Designing a nanobody against a Bacteroidota nicotinamidase

This nicotinamidase site mixes exposed aromatic and aliphatic side chains with glutamates, basic residues and loop backbone. A binder has to cover the greasy patches without burying the neighbouring polar groups unpaired. All structures and binding effects described here are computed estimates, and none has been tested experimentally.

Target sequence: MKSEKAVPVVVVVDMLYDFIDGTLACLNSESAVKEAVKFINKHDDMVVAYICDHHPSNHSSFTEFGGVWPPHCVQGTRGGSVHDSFYSEILNKNSRPQRGNLFLKGEDPLKEQYSGYEAVNSVNGTLDNYIKMHAADQGDGDVYVCGIATEFCINATVRDLADSGRRVYLISDALAYVEREGHEKILKELSHYKNVTII

Starting nanobody: QVQLQESGGGLVQAGGSLRLSCAASGTSVSIYIFGWYRQAPGKERELVAGIPLLGYSGYADSVKSRFTISRDNAKNTVYLQMNSLKPEDTAVYYCAAKEPIAEEYGYWGQGTQVTVSS

In silico complex, binder last:
Amino acid sequence: MKSEKAVPVVVVVDMLYDFIDGTLACLNSESAVKEAVKFINKHDDMVVAYICDHHPSNHSSFTEFGGVWPPHCVQGTRGGSVHDSFYSEILNKNSRPQRGNLFLKGEDPLKEQYSGYEAVNSVNGTLDNYIKMHAADQGDGDVYVCGIATEFCINATVRDLADSGRRVYLISDALAYVEREGHEKILKELSHYKNVTII
Amino acid sequence: QVQLQESGGGLVQAGGSLRLSCAASGTSVSIYIFGWYRQAPGKERELVAGIPLLGYSGYADSVKSRFTISRDNAKNTVYLQMNSLKPEDTAVYYCAAKEPIAEEYGYWGQGTQVTVSS
Repeated sequence: MKSEKAVPVVVVVDMLYDFIDGTLACLNSESAVKEAVKFINKHDDMVVAYICDHHPSNHSSFTEFGGVWPPHCVQGTRGGSVHDSFYSEILNKNSRPQRGNLFLKGEDPLKEQYSGYEAVNSVNGTLDNYIKMHAADQGDGDVYVCGIATEFCINATVRDLADSGRRVYLISDALAYVEREGHEKILKELSHYKNVTII
Repeated sequence: QVQLQESGGGLVQAGGSLRLSCAASGTSVSIYIFGWYRQAPGKERELVAGIPLLGYSGYADSVKSRFTISRDNAKNTVYLQMNSLKPEDTAVYYCAAKEPIAEEYGYWGQGTQVTVSS
């Protein structure tokens, strides 16, 4: 059933333990989690989607297999799990991570998939379709983006969403990053999109 | 535009050390993923070490604990410190860079020869 009123989607990218306190811990990650939860609670009329790296143990992004990263977000590990705050501190239970709003990426061992744009949920629904389902009339749906990391998965996801013609609101206080200089450069580059607003 | 220039290669006896340098221009070394690749005669080019960003580095199993990749932002240079060198480390070593989300390295140096004698 399509809503008659447009409902923006909050896209939470890779707020997973390996990016918070694990093998690829990022700067500002604990604060970014708190700001994301705060934003979701403040806007409990918005729909939430969670994008999660979900790698096989032999993923090509890992140094053992020719990539540049340590093993991270391996299927079935704590490192690939969404931070507990999203389960315990989000007031609207429909906005918590659950089967229908968890979208997995990076499952093909031969492909580096930074963008959540083509991530799929348990019924092979894409993030793109999920956002469209909540858009009213003829729009593709407005999106708010937060998560980890600015230079990588956020960078790729925002570009794909903006390229699709959507209005994208990037919640800067709810971003974690690997390095401050890279984070600032990517934010500047993304702000050059006419349909991307840094908030 | 990004340009990379390697230096520091040469002939060294087994067990010795060399430090390779990759001077970058046209960008900051802090905003690109850097890697060192090597290609031995008759073999395919292989990643030896990567430094995606500050504080993280990865190594091929064959060089782990012997090689260290590092970055000096002030000098805009990436290094490969090679210790306990073995004859099988003989190769042309290439510095490579790519943007964070690019699939492949788009910028390459000309290479520097490392020869390890037994």

Numbering is sequential along each chain, not an antibody scheme. Initially, the nanobody's CDR1 lies against target Glu181 and Lys185, CDR2 reaches from target Leu24 and Trp69 to Glu179, and CDR3 rests around target Phe152. Each mutant is built on and compared with the parent, the best design so far.

1. S30Y and I31N together, in CDR1, rank lower. In the parent, Ser30 hydrogen-bonds to target Glu181, while Ile31 rests against Glu181 and Lys185. The mutant cannot be placed confidently, so its contacts are unknown. Either the bulky tyrosine or the loss of isoleucine's hydrocarbon surface could be responsible.

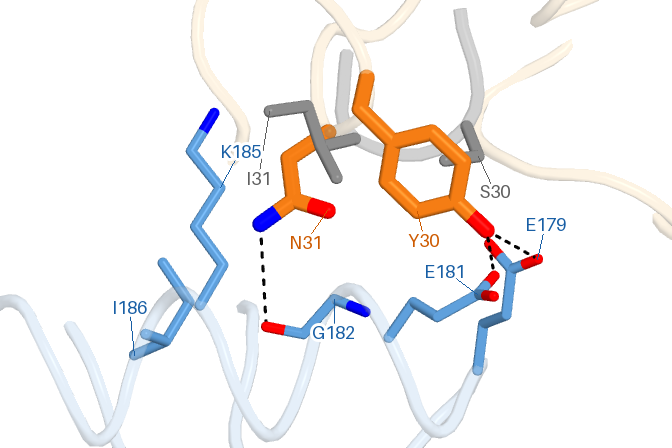
S30Y and I31N near target Glu179, Glu181 and Lys185, with old side chains gray, new ones orange and target residues blue. In every panel, a dashed line is a polar contact in that particular model; the text counts only contacts that most of the models share.

2. Y59T, in CDR2, leaves the ranking essentially unchanged. Tyr59 only grazes target Thr63, and threonine makes no consistent contact, suggesting that the ring contributes little. Nearby, binder Tyr56 trades target Leu24 for Trp69. The parent stays.

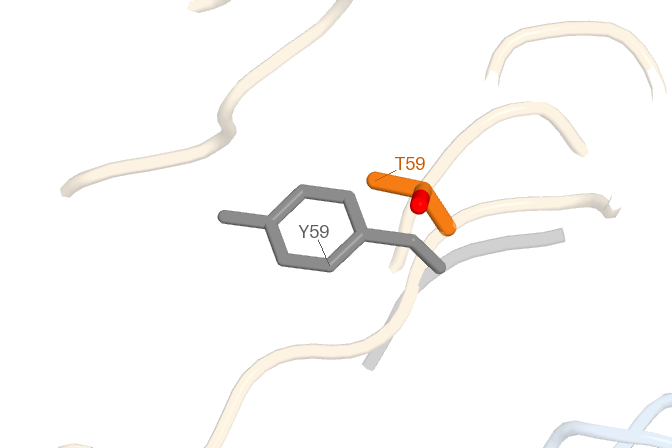
Y59T, with no target residue close enough to draw.

3. With L53P in CDR2, the modelled interface improves. Leucine touches target Phe152, Val178 and Glu179, whereas proline keeps only Phe152. CDR1 also shifts: Ser30 switches its hydrogen bond from target Glu181 to Glu179, and Ile31 moves from Glu181 and Lys185 to Glu151 and Glu179. A compact, rigid residue may let both loops settle better. This mutant becomes the parent.

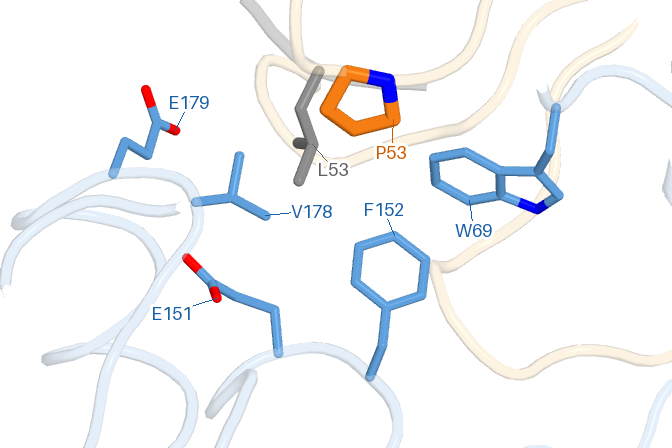
L53P beside target Phe152, Val178 and Glu179.

4. P100R, in CDR3, ranks far lower. Pro100 lies against target Phe152, and with arginine no reliable binding pose emerges. Target Glu151 might look like a salt-bridge partner, but a long, charged side chain seems a poor substitute for a small ring on an aromatic face.

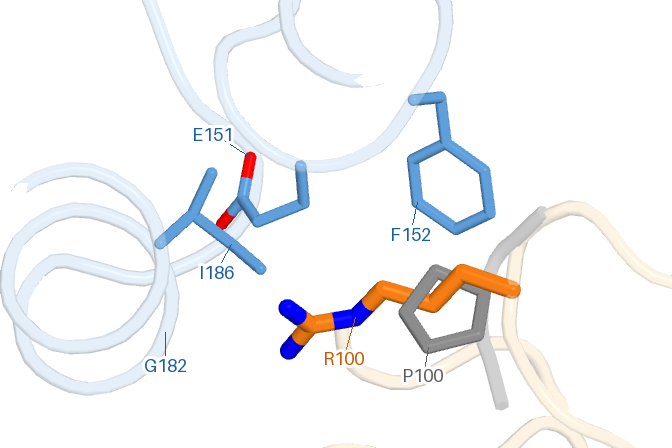
P100R near target Glu151 and Phe152.

5. The modelled interface deteriorates with P53Y. Tyrosine touches target Val178 instead of Phe152, and CDR1 slips back: Ser30 returns to target Glu181, while Ile31 exchanges Glu151 and Glu179 for Lys185. The larger ring apparently undoes the arrangement that proline allows.

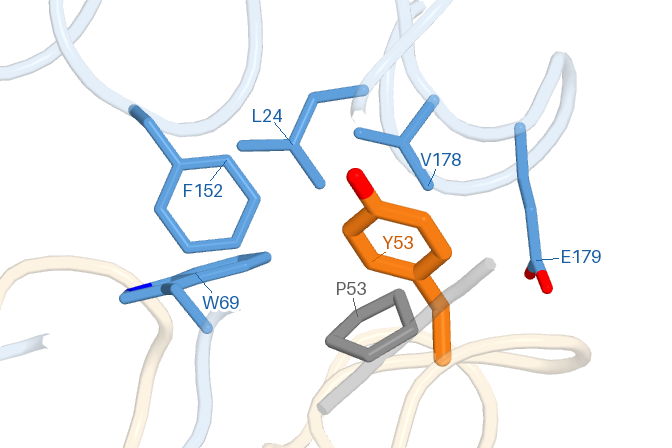
P53Y among target Trp69, Phe152, Val178 and Glu179.

6. P100K ranks far below the parent. Like arginine, lysine replaces proline's contact with target Phe152 and yields no trustworthy pose. Positive charge is evidently not enough here, despite the acidic neighbourhood.

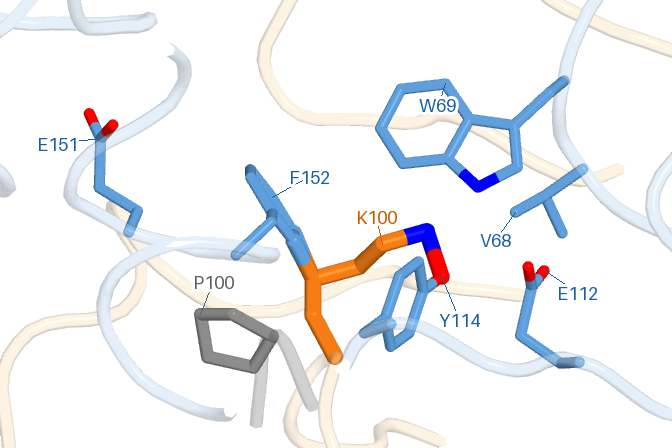
P100K near target Tyr114, Glu151 and Phe152.

7. Combining I31Q and P53M lowers the ranking. Ile31 touches target Glu151, Glu179, Gly182 and Ile186, whereas glutamine reaches only Lys185. Methionine leaves target Phe152 for Leu24, Trp69 and Val178, and binder Phe­ring-free Leu54 loses its hold on Leu24 and Val178, perhaps displaced. Ser30 again reverts to target Glu181. A salt bridge from framework Arg71 to target Glu179 does not compensate, and the two mutations' effects cannot be separated.

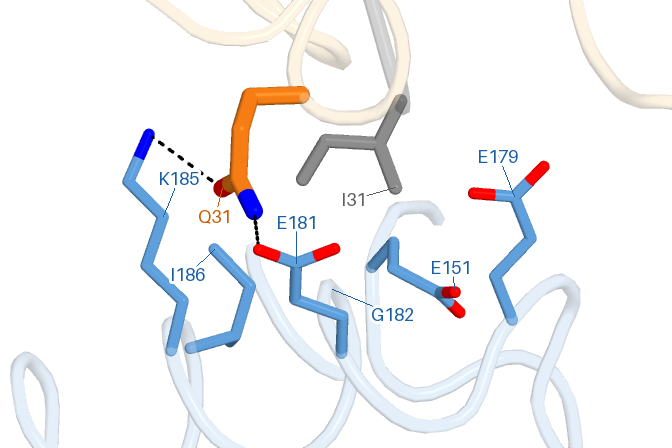
I31Q near target Glu151, Glu179, Gly182, Lys185 and Ile186.

8. P52N, in CDR2, ranks higher and is carried forward. Asparagine preserves proline's packing against target Val68 and Trp69 and adds a hydrogen bond to the Val68 backbone, which proline cannot donate. Binder Gly58 also forms a backbone hydrogen bond with target Gly67, although Leu54 loses target Leu24. Pairing with this exposed loop backbone probably explains the gain.

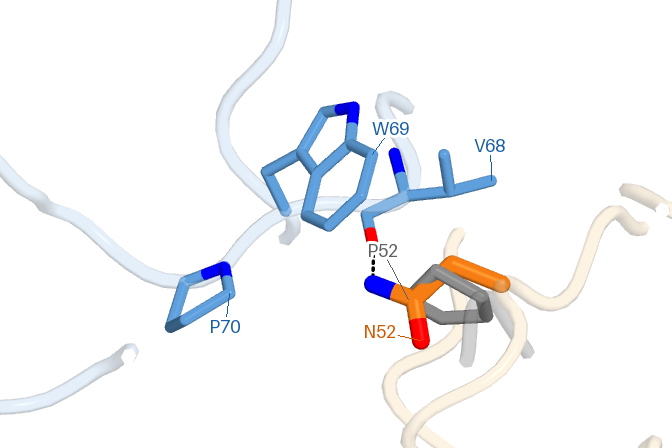
P52N beside target Val68, Trp69 and Pro70.

9. P100V makes the modelled interface deteriorate sharply. Valine keeps target Phe152 and adds Trp69 and Tyr114, but binder Ile31 loses target Glu179 and Gly182, and the bond from Gly58 to target Gly67 disappears. Since an uncharged replacement also fares badly, proline's shape and backbone constraint are likely what matter.

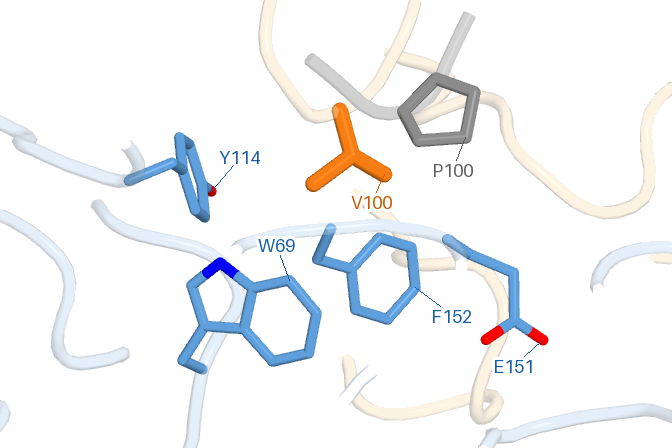
P100V among target Trp69, Tyr114, Glu151 and Phe152.

10. The N52M mutant ranks much lower. Asparagine both packs against the target's Val68 and Trp69 and bonds to the backbone there, while the mutant has no dependable pose. Methionine cannot donate that hydrogen bond and may be too long for the space.

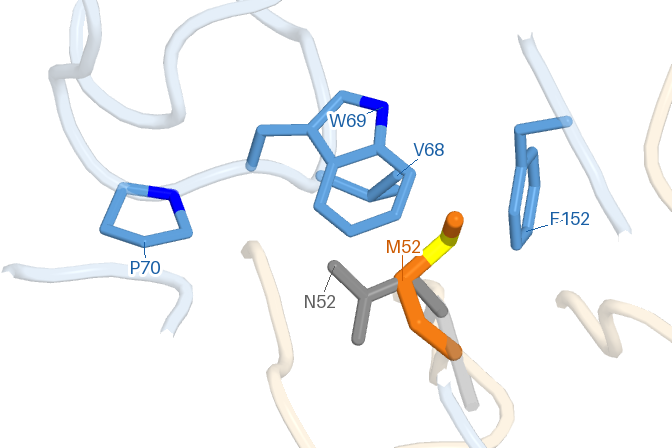
N52M near target Val68, Trp69, Pro70 and Phe152.

11. G58S with Y59F, both in CDR2, ranks about level with the parent, which is retained. Like glycine, Ser58 hydrogen-bonds to the backbone of target Gly67, and it also touches Thr63. Tyr59 only brushes target Gly66, and phenylalanine finds no lasting partner. This edge appears tolerant of modest changes.

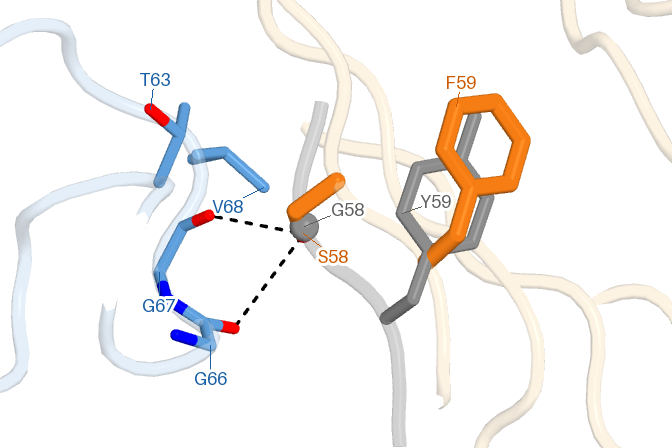
G58S and Y59F near target Thr63, Gly66, Gly67 and Val68.

12. With N52F, the modelled interface deteriorates severely. No convincing pose remains to replace asparagine's contacts with target Val68 and Trp69. Together with methionine and the original proline, this suggests that the position prefers a small side chain, ideally a hydrogen-bond donor.

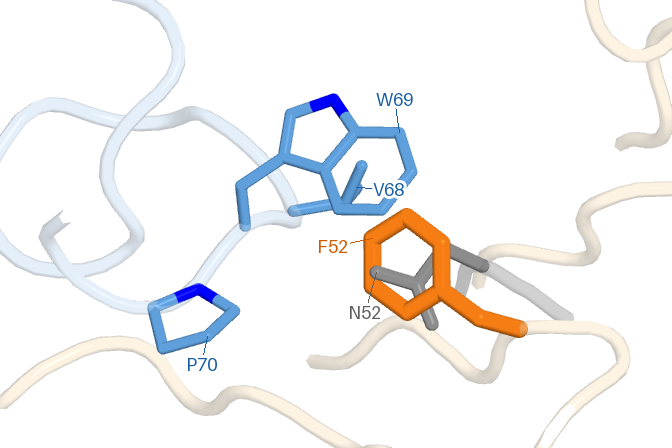
N52F beside target Val68, Trp69 and Pro70.

13. Y56W, in CDR2, makes no appreciable difference to the ranking. Both rings lie against target Pro70, and the larger indole finds no additional partner. Either aromatic seems adequate, and tyrosine stays.

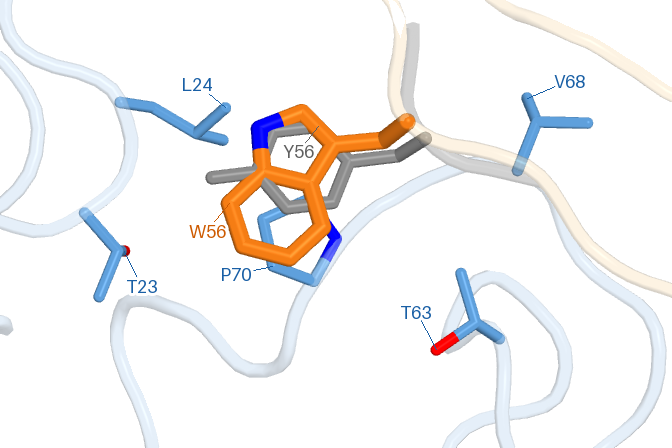
Y56W near target Thr23, Leu24 and Pro70.

14. The ranking also holds steady with S57A in CDR2. Serine and alanine both merely skim target Thr63 and Gly67, so the hydroxyl appears dispensable. The parent is unchanged.

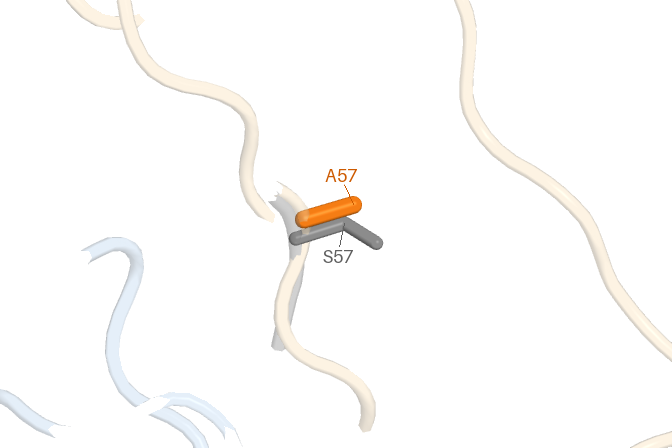
S57A, with no target residue close enough to draw.

15. I33L in CDR1, paired with P53G, ranks far lower. Residue 33 moves from target Val68 to Phe152, while glycine gives up proline's Phe152 contact and makes no stable replacement. Binder Gly58 loses its bond to target Gly67. A more flexible CDR2 is a plausible cause, although the leucine may also contribute.

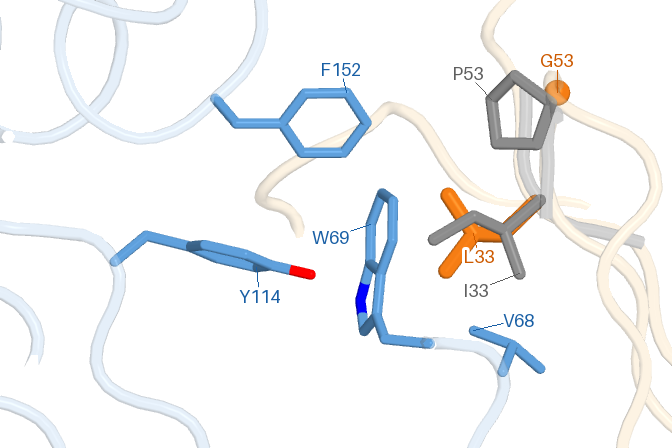
I33L and P53G near target Val68, Trp69, Tyr114 and Phe152.

16. F34N in CDR1 and L54F in CDR2 improve the modelled interface, giving a new parent. Leu54 touches only target Val178, whereas phenylalanine spans Leu24, Cys26, Trp69 and Val178. Binder Ile31 regains target Glu181 and Lys185, and Tyr56 regains Leu24, though Gly58's bond to target Gly67 is lost. Neither residue at position 34 contacts the target consistently. Filling the hydrophobic patch is the likelier explanation, but neither mutation is tested alone.

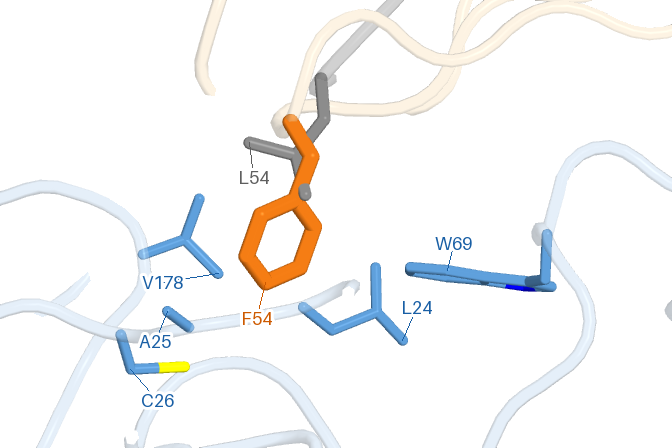
L54F among target Leu24, Ala25, Cys26, Trp69 and Val178.

17. G58T with P100I drops the ranking steeply. Threonine packs against target Val68, which glycine hardly reaches, and isoleucine keeps proline's partners, Glu151 and Phe152. Binder Ile33 gains target Val68, but Ser28 and Ile31 lose Glu181, and binder Glu99 loses its salt bridge to target Lys185. The earlier results make proline's removal the main suspect, without clearing threonine.

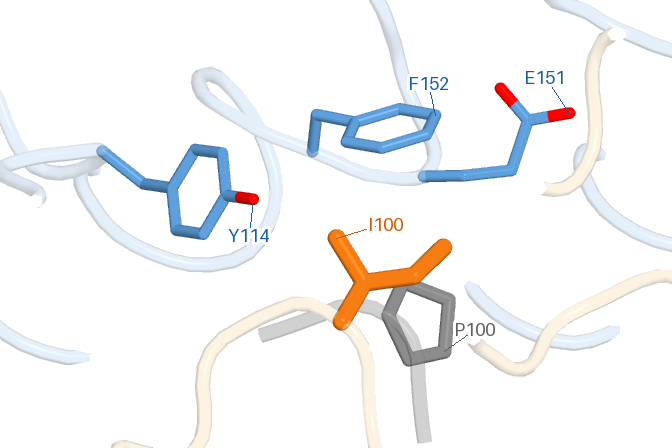
P100I beside target Tyr114, Glu151 and Phe152.

18. I101L, in CDR3, ranks far lower. Both isomers touch target Tyr114, Phe152, Asn155 and Ala156, and the only contact lost is between binder Pro100 and target Glu151. That hardly explains so large a drop. Isoleucine's branching close to the backbone may fit the pocket or shape the loop better.

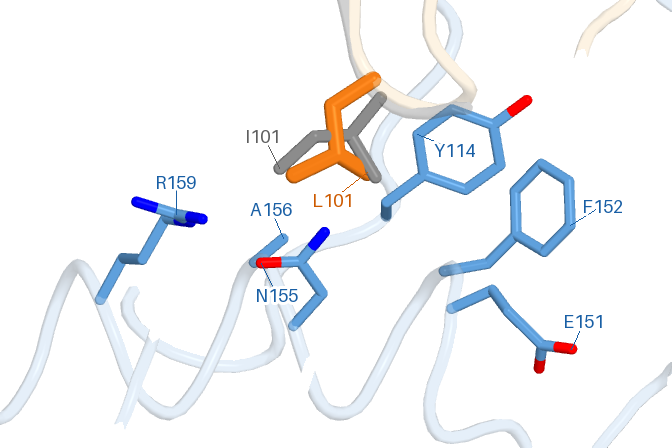
I101L among target Tyr114, Phe152, Asn155 and Ala156.

The best design comes from mutant 16 and carries F34N, P52N, L53P and L54F. It ranks far above the start, with a confidently predicted interface.

Final nanobody: QVQLQESGGGLVQAGGSLRLSCAASGTSVSIYINGWYRQAPGKERELVAGINPFGYSGYADSVKSRFTISRDNAKNTVYLQMNSLKPEDTAVYYCAAKEPIAEEYGYWGQGTQVTVSS

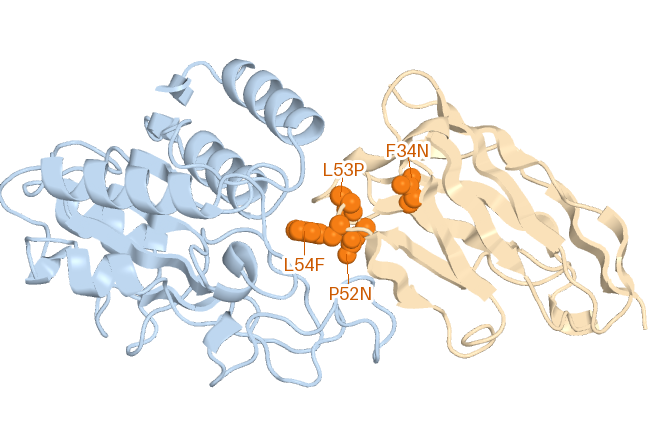
The final complex, with the target pale blue, the binder pale orange and side chains that differ from the start as orange spheres.

The predictions favor a closely shaped nonpolar core around target Phe152, supplied by binder Pro53, Pro100 and Ile101. Beside it, they favor a small donor, Asn52, against the backbone of target Val68, and probably an aromatic at binder position 54 to cover target Leu24, Cys26, Trp69 and Val178. Tyrosine or tryptophan at binder position 56 can cover target Pro70.

At the charged rim, the best model pairs binder Ser28 with target Glu181, Ser30 with Glu179, and Glu99 with Lys185, while Ile31 lies along that helix. Glu99 also sits near the like-charged target Glu189, a possible repulsion that remains unexplored. Binder positions 57 to 59 offer little gain from the substitutions tried.

The models argue against bulky residues at binder positions 52 and 53, replacing Pro100, and even swapping Ile101 for leucine. Polar replacements for Ile31 also look unpromising, though they appear only alongside other mutations. At this site, precise shape seems to matter more for predicted binding than added bulk or positive charge.